Designing a minibinder against an Mrr domain protein

The target is a type IV restriction endonuclease Mrr domain-containing protein from Alteromonadaceae, and the sequence used may represent just one domain of it.

Target sequence: MAALKNEGIEIAEAEIGIKFEEVTKVIFEQLGLAVDEDLGKLINTARDQADILISVSEDDVIIGEAKTCKNGDFAKYSSTSRQVKAYVNRCENAGKRVAQVLIVAPSFSDDFVESAEMDTEVNISLLEAAGLKLILDAFNSRIHPKFSAKLFTKGGLLKAGLIAKNI

The 68-residue starting binder: QSIEDYIIELLVSYVRFFLKRRGVSKKKIKKGAKKFRRELKRAFKENGYVTIKMFRSKLNKVLKYLRN

The two are predicted to dock like this:
């Protein structure tokens, strides 16, 4: 929770309700992923910001988006697709290559999964929140876990059990 | 499951790891995580959210509980 403790003005941050995207970001950091706060500030110009930018190498990034909705499965593919493609363009203009877009949500509609699998313009992987928990618990059970951002690059709805098994 | 339930379970997983790194026994981790989960659920029910300040307060309470 060090990142949550020191982000922005501590008093104001401490009184804001904890959001799903903030927990997701902390979990990625706990998995050993290099969250790039400076690149995020560079490319985020709107209220609806890209949640998580993960440096894979000097020039390669993964865009992580944590999505929720009030009711049911997350299903807003068209708006999400436009949003993440805009972030990809901004990252590329900043000299980065986007290796993957990773979307995390409690659940996804079947139509959302199918649309993400059919997208030819960006590589999209989907991870359910319960899958993220499974991966985190597996990571924490090991003395020297070998987690790699490459495990998120298969595309489509990720098989969290298989990922957890390989780390 | 609600979004709050996912937030709670991810935070509980974080706390279990935090306790493990501090050398807390497996039995005490289970006991502490159970207490922590209950306290987060209560906070969400009463307030509709959990702040970072509330999270830190609940974690400190669990640490005191397990020290005794």
């Amino acid at each position: 929770m060090a990142a949550l403790k020191n982000e922005g003005i501590e008093i104001a941050e401490a009184e804001i309700g904890i959001k799903f995207e903030e927990v997701t970001k902390v979990i990625f950091e706990q998995l050993g992923l290099a969250v790039d706060e400076d690149l995020g500030k560079l490319i985020n110009t709107a209220r609806d910001q890209a949640d998580i930018l993960i440096s894979v190498s000097e020039d390669d990034v993964i865009i992580g988006e944590a999505k929720t909705c009030k009711n049911g499965d997350f299903a807003k593919y068209s708006s999400t697709s436009r949003q993440v493609k805009a972030y990809v363009n901004r990252c590329e203009n900043a000299g980065k290559r986007v290796a993957q877009v990773l979307i995390v949500a409690p659940s996804f509609s079947d139509d959302f999964v199918e649309s993400a699998e059919m997208d030819t313009e960006v590589n999209i992987s989907l991870l359910e929140a319960a899958g993220l928990k499974l991966i985190l618990d597996a990571f924490n059970s090991r003395i020297h876990p070998k987690f790699s951002a490459k495990l998120f690059t298969k595309g489509g709805l990720l098989k969290a059990g298989l990922i957890a098994k390989n780390i | 499951q609600s979004i709050e339930d996912y937030i709670i379970e991810l935070l509980v997983s974080y706390v279990r790891f935090f306790l493990k790194r501090r050398g807390v026994s497996k039995k005490k981790i289970k006991k502490g995580a159970k207490k922590f989960r209950r306290e987060l659920k209560r906070a969400f029910k009463e307030n509709g959210y959990v702040t970072i300040k509330m999270f830190r307060s609940k974690l400190n309470k669990v640490l005191k509980y397990l020290r005794n």

The site is largely helical, with a hydrophobic stretch (target Phe20, Val23, Val26, Ile27, Leu132 and Leu136) bordered by polar Gln30, Lys133, Asp137 and Asn140. Binder helix 1 lies along it, while the loop before binder helix 3 meets a target loop at Ile16 to Ile18. Every structure and outcome here is a computed prediction, and no binding was measured. Substitutions always refer to the binder, and each candidate is compared with the current lead, initially the starting design.

1. The first candidate combines K20S, K53L and F55V. Binder Lys20 hydrogen-bonds to the backbone of target Asn140, Lys53 makes a backbone hydrogen bond with target Ala14, and Phe55 grazes target Ile18. The candidate ranks lower, and the starting design stays. The model cannot place this binder reliably, so any explanation is tentative, but serine is probably too short to replace the lysine's bond, and valine offers less hydrophobic surface than phenylalanine.

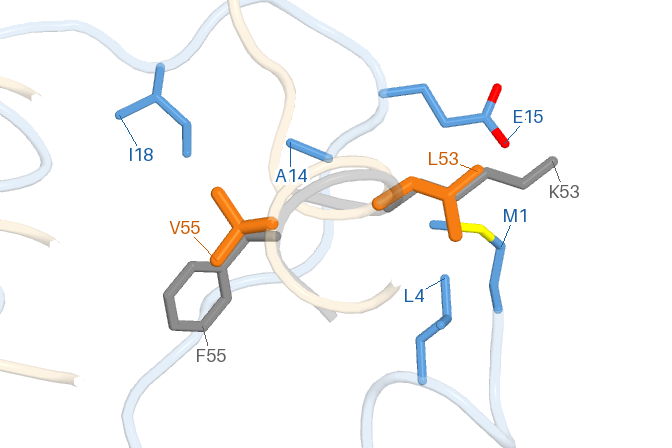
K53L and F55V with target Ala14, Glu15 and Ile18; close-ups show old side chains in gray, new ones in orange and target residues in blue. Each close-up shows one of several predicted models, with close polar atoms joined by dashes; the description keeps to bonds found in a majority of the models.

2. Y6H, Y14L and F17S replace three aromatics on helix 1. Tyr6 rests against target Pro106 and Ala129, Tyr14 against Val26 and Gln30, and Phe17 against Gln30 and Asn140. The modelled interface improves greatly, and this becomes the current lead. His6 keeps the tyrosine's partners, Leu14 contacts target Val26 and Ile27, and Ser17 hydrogen-bonds to Gln30 and Asn140. The binder shifts, losing the Lys53 backbone bond, while its Glu9 gains a salt bridge to target Lys133 and its Leu10 reaches Phe20 and Leu132. Smaller side chains plausibly let the helix seat better, though no substitution can be credited alone.

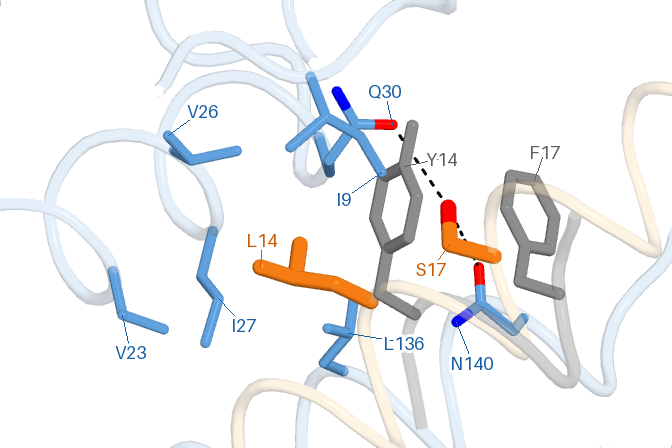
Y14L and F17S with target Val26, Ile27, Gln30 and Asn140.

3. Next come Q1N, L14W and F55W. Gln1 has no lasting contact, Leu14 lies against target Val26 and Ile27, and Phe55 now sits on target Ile18. Predicted affinity falls sharply. Asn1 stays free, and Trp55 adds target Val26. Trp14 trades Ile27 for Gln30, recreating the contacts of the original tyrosine, which suggests that a large ring fits here less well than leucine.

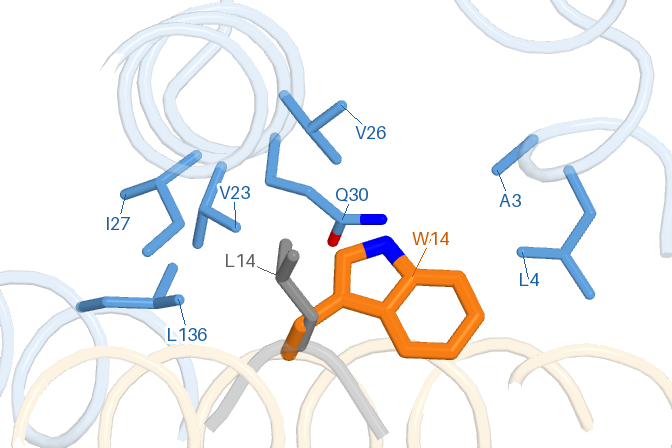
L14W with target Val26, Ile27 and Gln30.

4. T51W, I52F and R56F put aromatics around the start of helix 3. Thr51 touches target Glu15 and Ile16, Ile52 touches Ile18, and Arg56 has no regular partner. Predicted binding is much weaker. In a shifted pose, Trp51 finds no partner, Phe52 meets target Ile16, and Phe56 meets Ile16 and Lys19. Target Ile18 loses both its backbone hydrogen bond with binder Val50 and its contact with Phe55, so the added bulk may pry this region away.

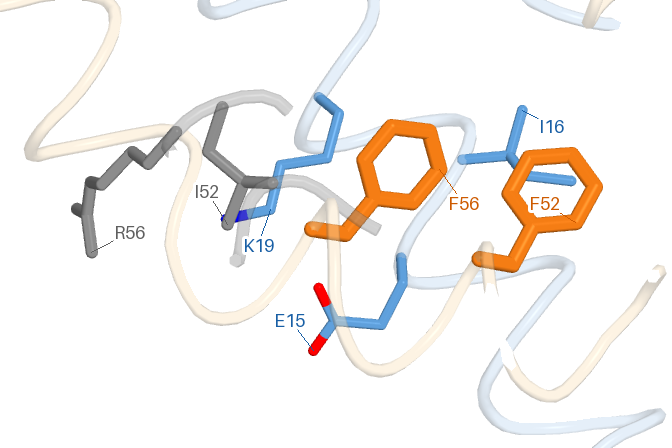
I52F and R56F with target Glu15, Ile16 and Lys19, the earlier binder superimposed on the candidate's pose.

5. This candidate carries R16Q, K20F and I52L. Arg16 forms a salt bridge with target Asp137, Lys20 hydrogen-bonds to the backbone of target Asn140 and Arg142, and Ile52 contacts Ile18. The ranking is essentially unchanged, and the current lead stays. Gln16 only brushes target Asp137, Phe20 Asn140, and Leu52 Leu4 and Ile18. The lost polar bonds apparently contribute little, perhaps because water competes for them at the rim.

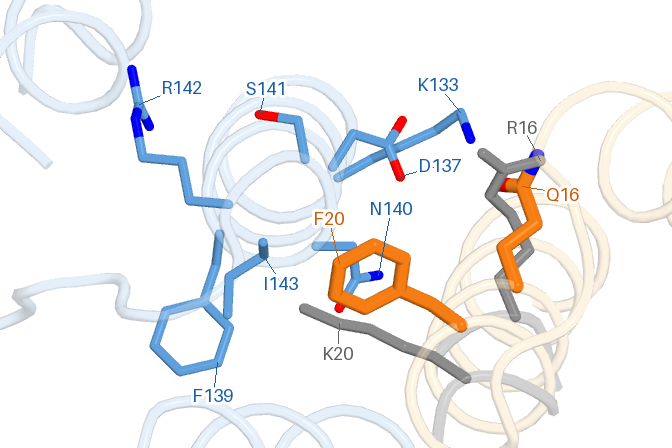
R16Q and K20F with target Asp137, Asn140 and Arg142.

6. L10V and L11N are paired with R56M. Leu10 nestles among target Phe20, Val23, Ile27, Leu132 and Lys133, Leu11 touches Ile18 and Val23, and Arg56 is free. The modelled interface deteriorates severely, leaving no dependable pose. Shortening one central leucine and making its neighbour polar probably undermines the hydrophobic core of the interface.

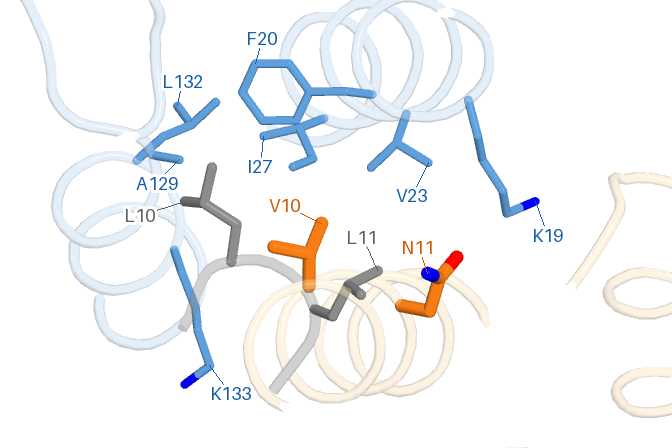
L10V and L11N with target Phe20, Val23, Ile27 and Leu132.

7. I7M, S13W and R21N all fall on helix 1. Ile7 contacts target Phe20, Ser13 touches Leu136 and hydrogen-bonds to Lys133 and Asp137, and Arg21 hydrogen-bonds to Gln30. This candidate is predicted to bind far more weakly, and its placement is uncertain. Trp13 is a reasonable suspect, since it puts a bulky ring where a small hydroxyl meets two charged side chains.

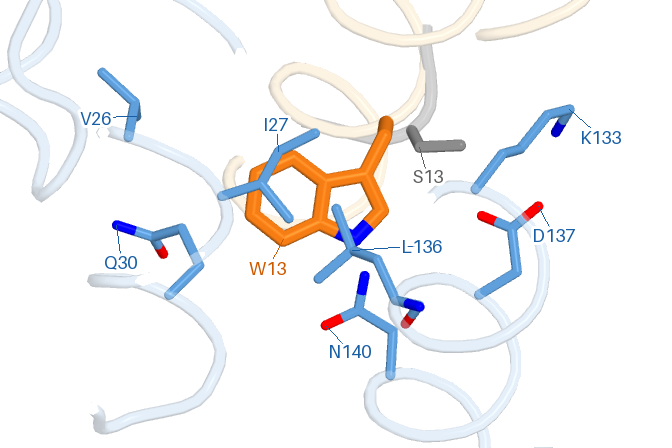
S13W with target Lys133, Leu136 and Asp137, the candidate superimposed on the earlier pose.

8. Helix 3 receives I52Q, F55D and R56K. Ile52 and Phe55 both lean on target Ile18, while Arg56 makes no consistent contact. The candidate ranks much lower. Gln52 and Asp55 leave the target, and Lys56 just reaches target Glu22. The pose changes, bringing binder Met54 onto target Gly17 and Ile18 but breaking the Glu9 salt bridge and the contact of Leu11 with target Val23. Removing both hydrophobic partners of Ile18 seems to unsettle helix 1 as well.

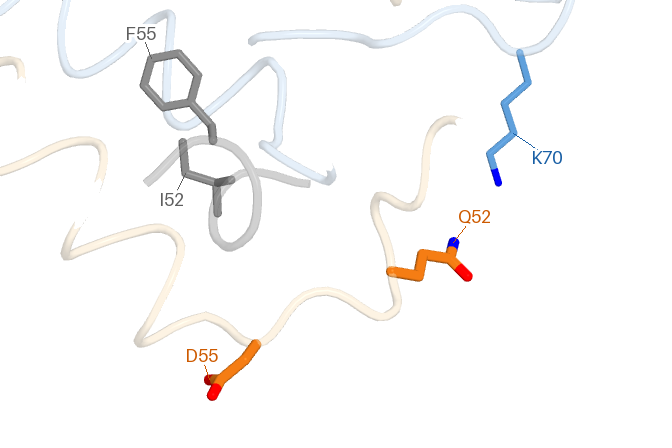
I52Q and F55D with target Lys70, the earlier binder superimposed on the candidate's pose.

9. Here the substitutions are I7Q, R21N and K26V. Ile7 sits against target Phe20, Arg21 bonds to Gln30, and Lys26 skims Ser141. Predicted affinity falls. Gln7 hydrogen-bonds to the backbone of target Ile18, Asn21 keeps a bond to Gln30, and Val26 makes no lasting contact. Binder Ser17 and Phe18 also gain contact with Gln30. The likeliest cost is at position 7, where a hydrogen bond may not repay the lost hydrophobic packing.

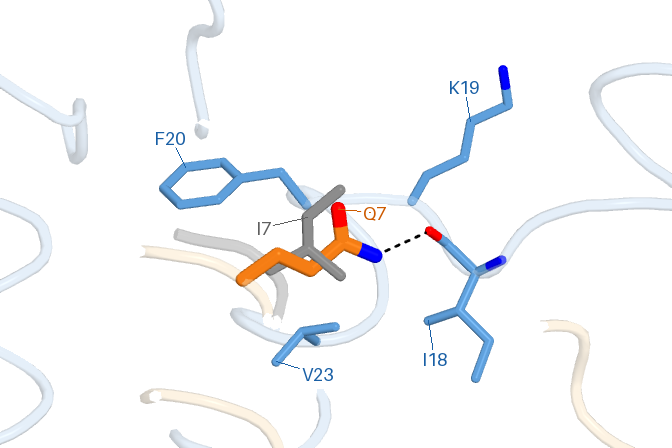
I7Q with target Ile18, Phe20 and Val23.

10. I3L, I7L and R56E come together. Ile3 touches target Phe20 and Thr68, Ile7 touches Phe20, and Arg56 is unengaged. Predicted binding is stronger, and all three carry forward into the current lead. Leu3 keeps the same partners, Leu7 moves to target Val23, and Glu56 remains free. Leucine favors helices more than isoleucine does and may fit this surface better, but the modest change in contacts does not settle the cause.

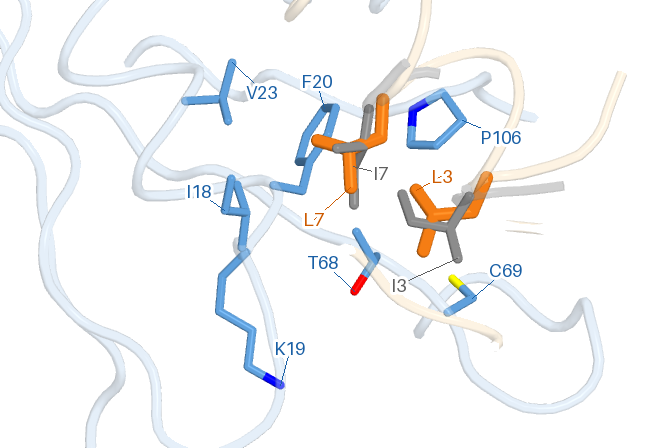
I3L and I7L with target Phe20, Val23 and Thr68.

11. K27R and K35I on helix 2 accompany I52K. Neither lysine engages the target, and Ile52 contacts target Ile18. Predicted affinity holds about level, so the current lead is retained. Arg27 and Ile35 stay clear of the interface, while Lys52 lies against target Ile11 and hydrogen-bonds to its backbone. Position 52 apparently need not be hydrophobic, at least with binder Phe55 still present.

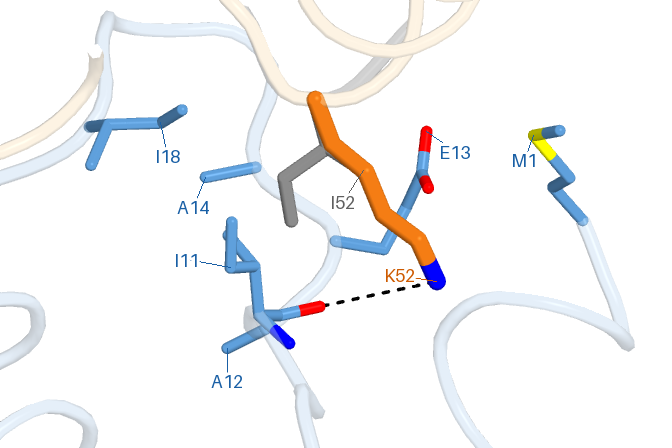
I52K with target Ile11, Ala14 and Ile18.

12. L7A, E9L and F18D return to helix 1. Leu7 contacts target Val23, Glu9 forms its salt bridge with Lys133, and Phe18 has no regular target partner. The candidate ranks far lower, with no trustworthy binding arrangement. Alanine offers less packing, leucine cannot pair with a charge, and aspartate might disturb the binder's own fold; any of these could contribute.

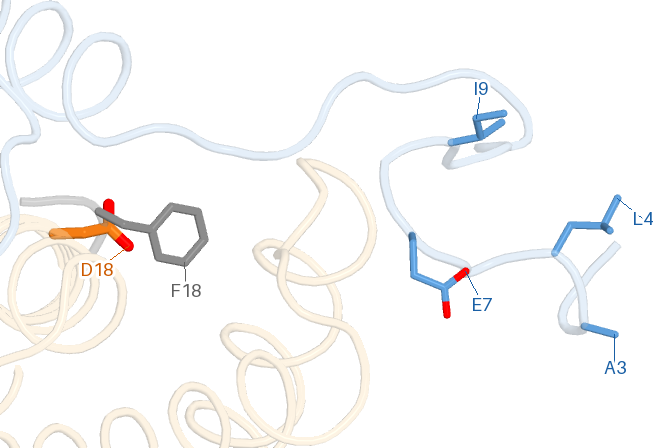
F18D with target Leu4, Glu7 and Ile9.

13. E9L is now combined with L11R and F18L. Glu9 pairs with target Lys133, Leu11 covers Ile18 and Val23, and Phe18 makes no sustained contact. Predicted affinity drops steeply, and the model settles on no clear pose. Beyond removing the salt bridge, this candidate puts a charge against two hydrophobic target side chains, which is likely to be costly.

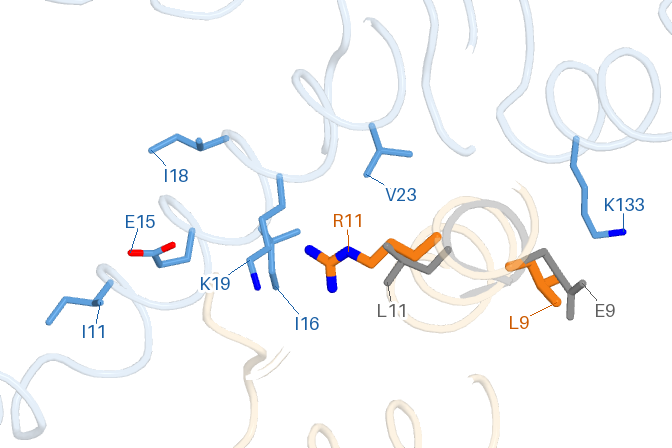
E9L and L11R with target Ile18, Val23 and Lys133.

14. The next set is L3M, R16Y and R21Q. Leu3 touches target Phe20 and Thr68, Arg16 pairs with Asp137, and Arg21 hydrogen-bonds to the side chain and backbone of Gln30. Predicted binding is about the same, and the current lead stands. Met3 adds target Pro106, Tyr16 rests on Asn140, and Gln21 keeps a bond to Gln30. Small gains and losses elsewhere may cancel, and the Arg16 salt bridge again looks dispensable.

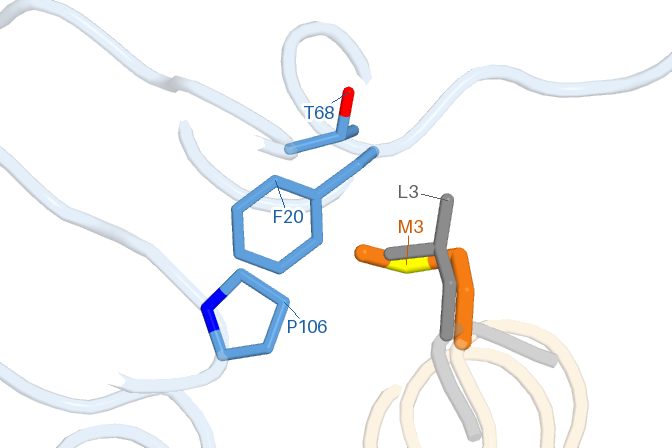
L3M with target Phe20, Thr68 and Pro106.

15. L11R appears with F55N and E56R. Leu11 contacts target Ile18 and Val23, Phe55 contacts Ile18, and Glu56 is free. The modelled interface deteriorates badly, and the binder cannot be positioned with confidence. Arg56 was tolerated in earlier leads, so the more probable cause is the loss of two hydrophobic side chains around target Ile18.

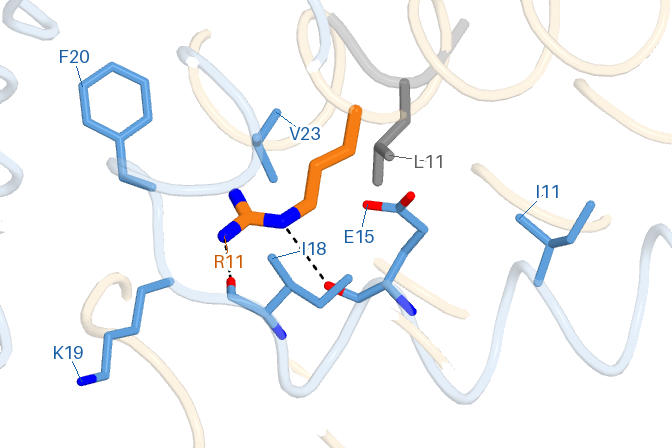
L11R with target Ile18, Phe20 and Val23.

16. H6F joins L10K and L11Q. His6 lies against target Pro106 and Ala129, Leu10 fills the patch around Phe20, Val23, Ile27 and Leu132, and Leu11 touches Ile18 and Val23. The candidate is predicted to bind much more weakly, without a reliable pose. Burying a charge and an amide in this hydrophobic patch is presumably expensive, and the effect of Phe6 cannot be separated.

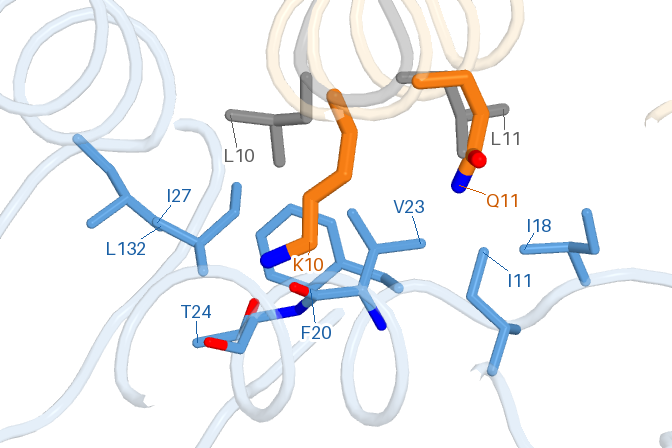
L10K and L11Q with target Ile18, Phe20, Val23 and Leu132, the candidate superimposed on the earlier pose.

The best design overall is candidate 10, carrying I3L, Y6H, I7L, Y14L, F17S and R56E. It ranks far higher than the start, and its interface is predicted with confidence.

Final sequence: QSLEDHLIELLVSLVRSFLKRRGVSKKKIKKGAKKFRRELKRAFKENGYVTIKMFESKLNKVLKYLRN

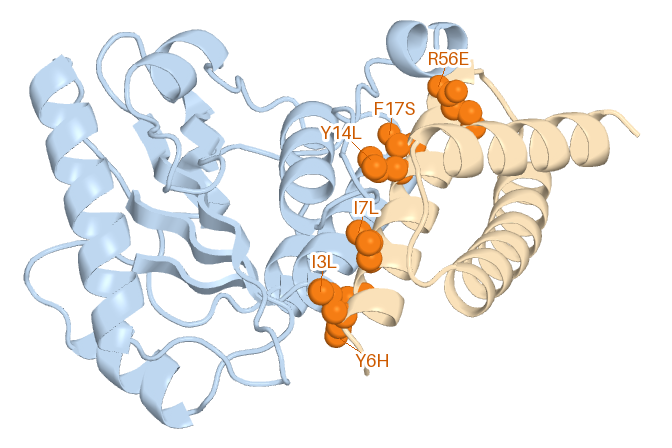
The final complex, with the target in pale blue, the binder in pale orange and side chains that differ from the start as orange spheres.

The predictions favor a helix presenting medium-sized aliphatic side chains, here binder Leu3, Leu7, Leu10, Leu11 and Leu14, to the surface around target Phe20, Val23, Val26, Ile27 and Leu132. Beside them, they favor small polar residues, with binder Ser13 facing target Asp137 and Ser17 facing Gln30, along with His6 against Pro106 and Glu9 opposite Lys133. Target Ile18 provides a second anchor, its backbone bonded to binder Val50 and its side chain covered by Leu11 and Phe55. Binder positions 16, 20, 21 and 52 appear more tolerant.

Substitutions were always made in groups, so these preferences are inferences. The predictions argue against polar or charged residues at binder positions 7, 10, 11 and 55, large aromatics at 13 and 14, and clustered bulk at the start of helix 3.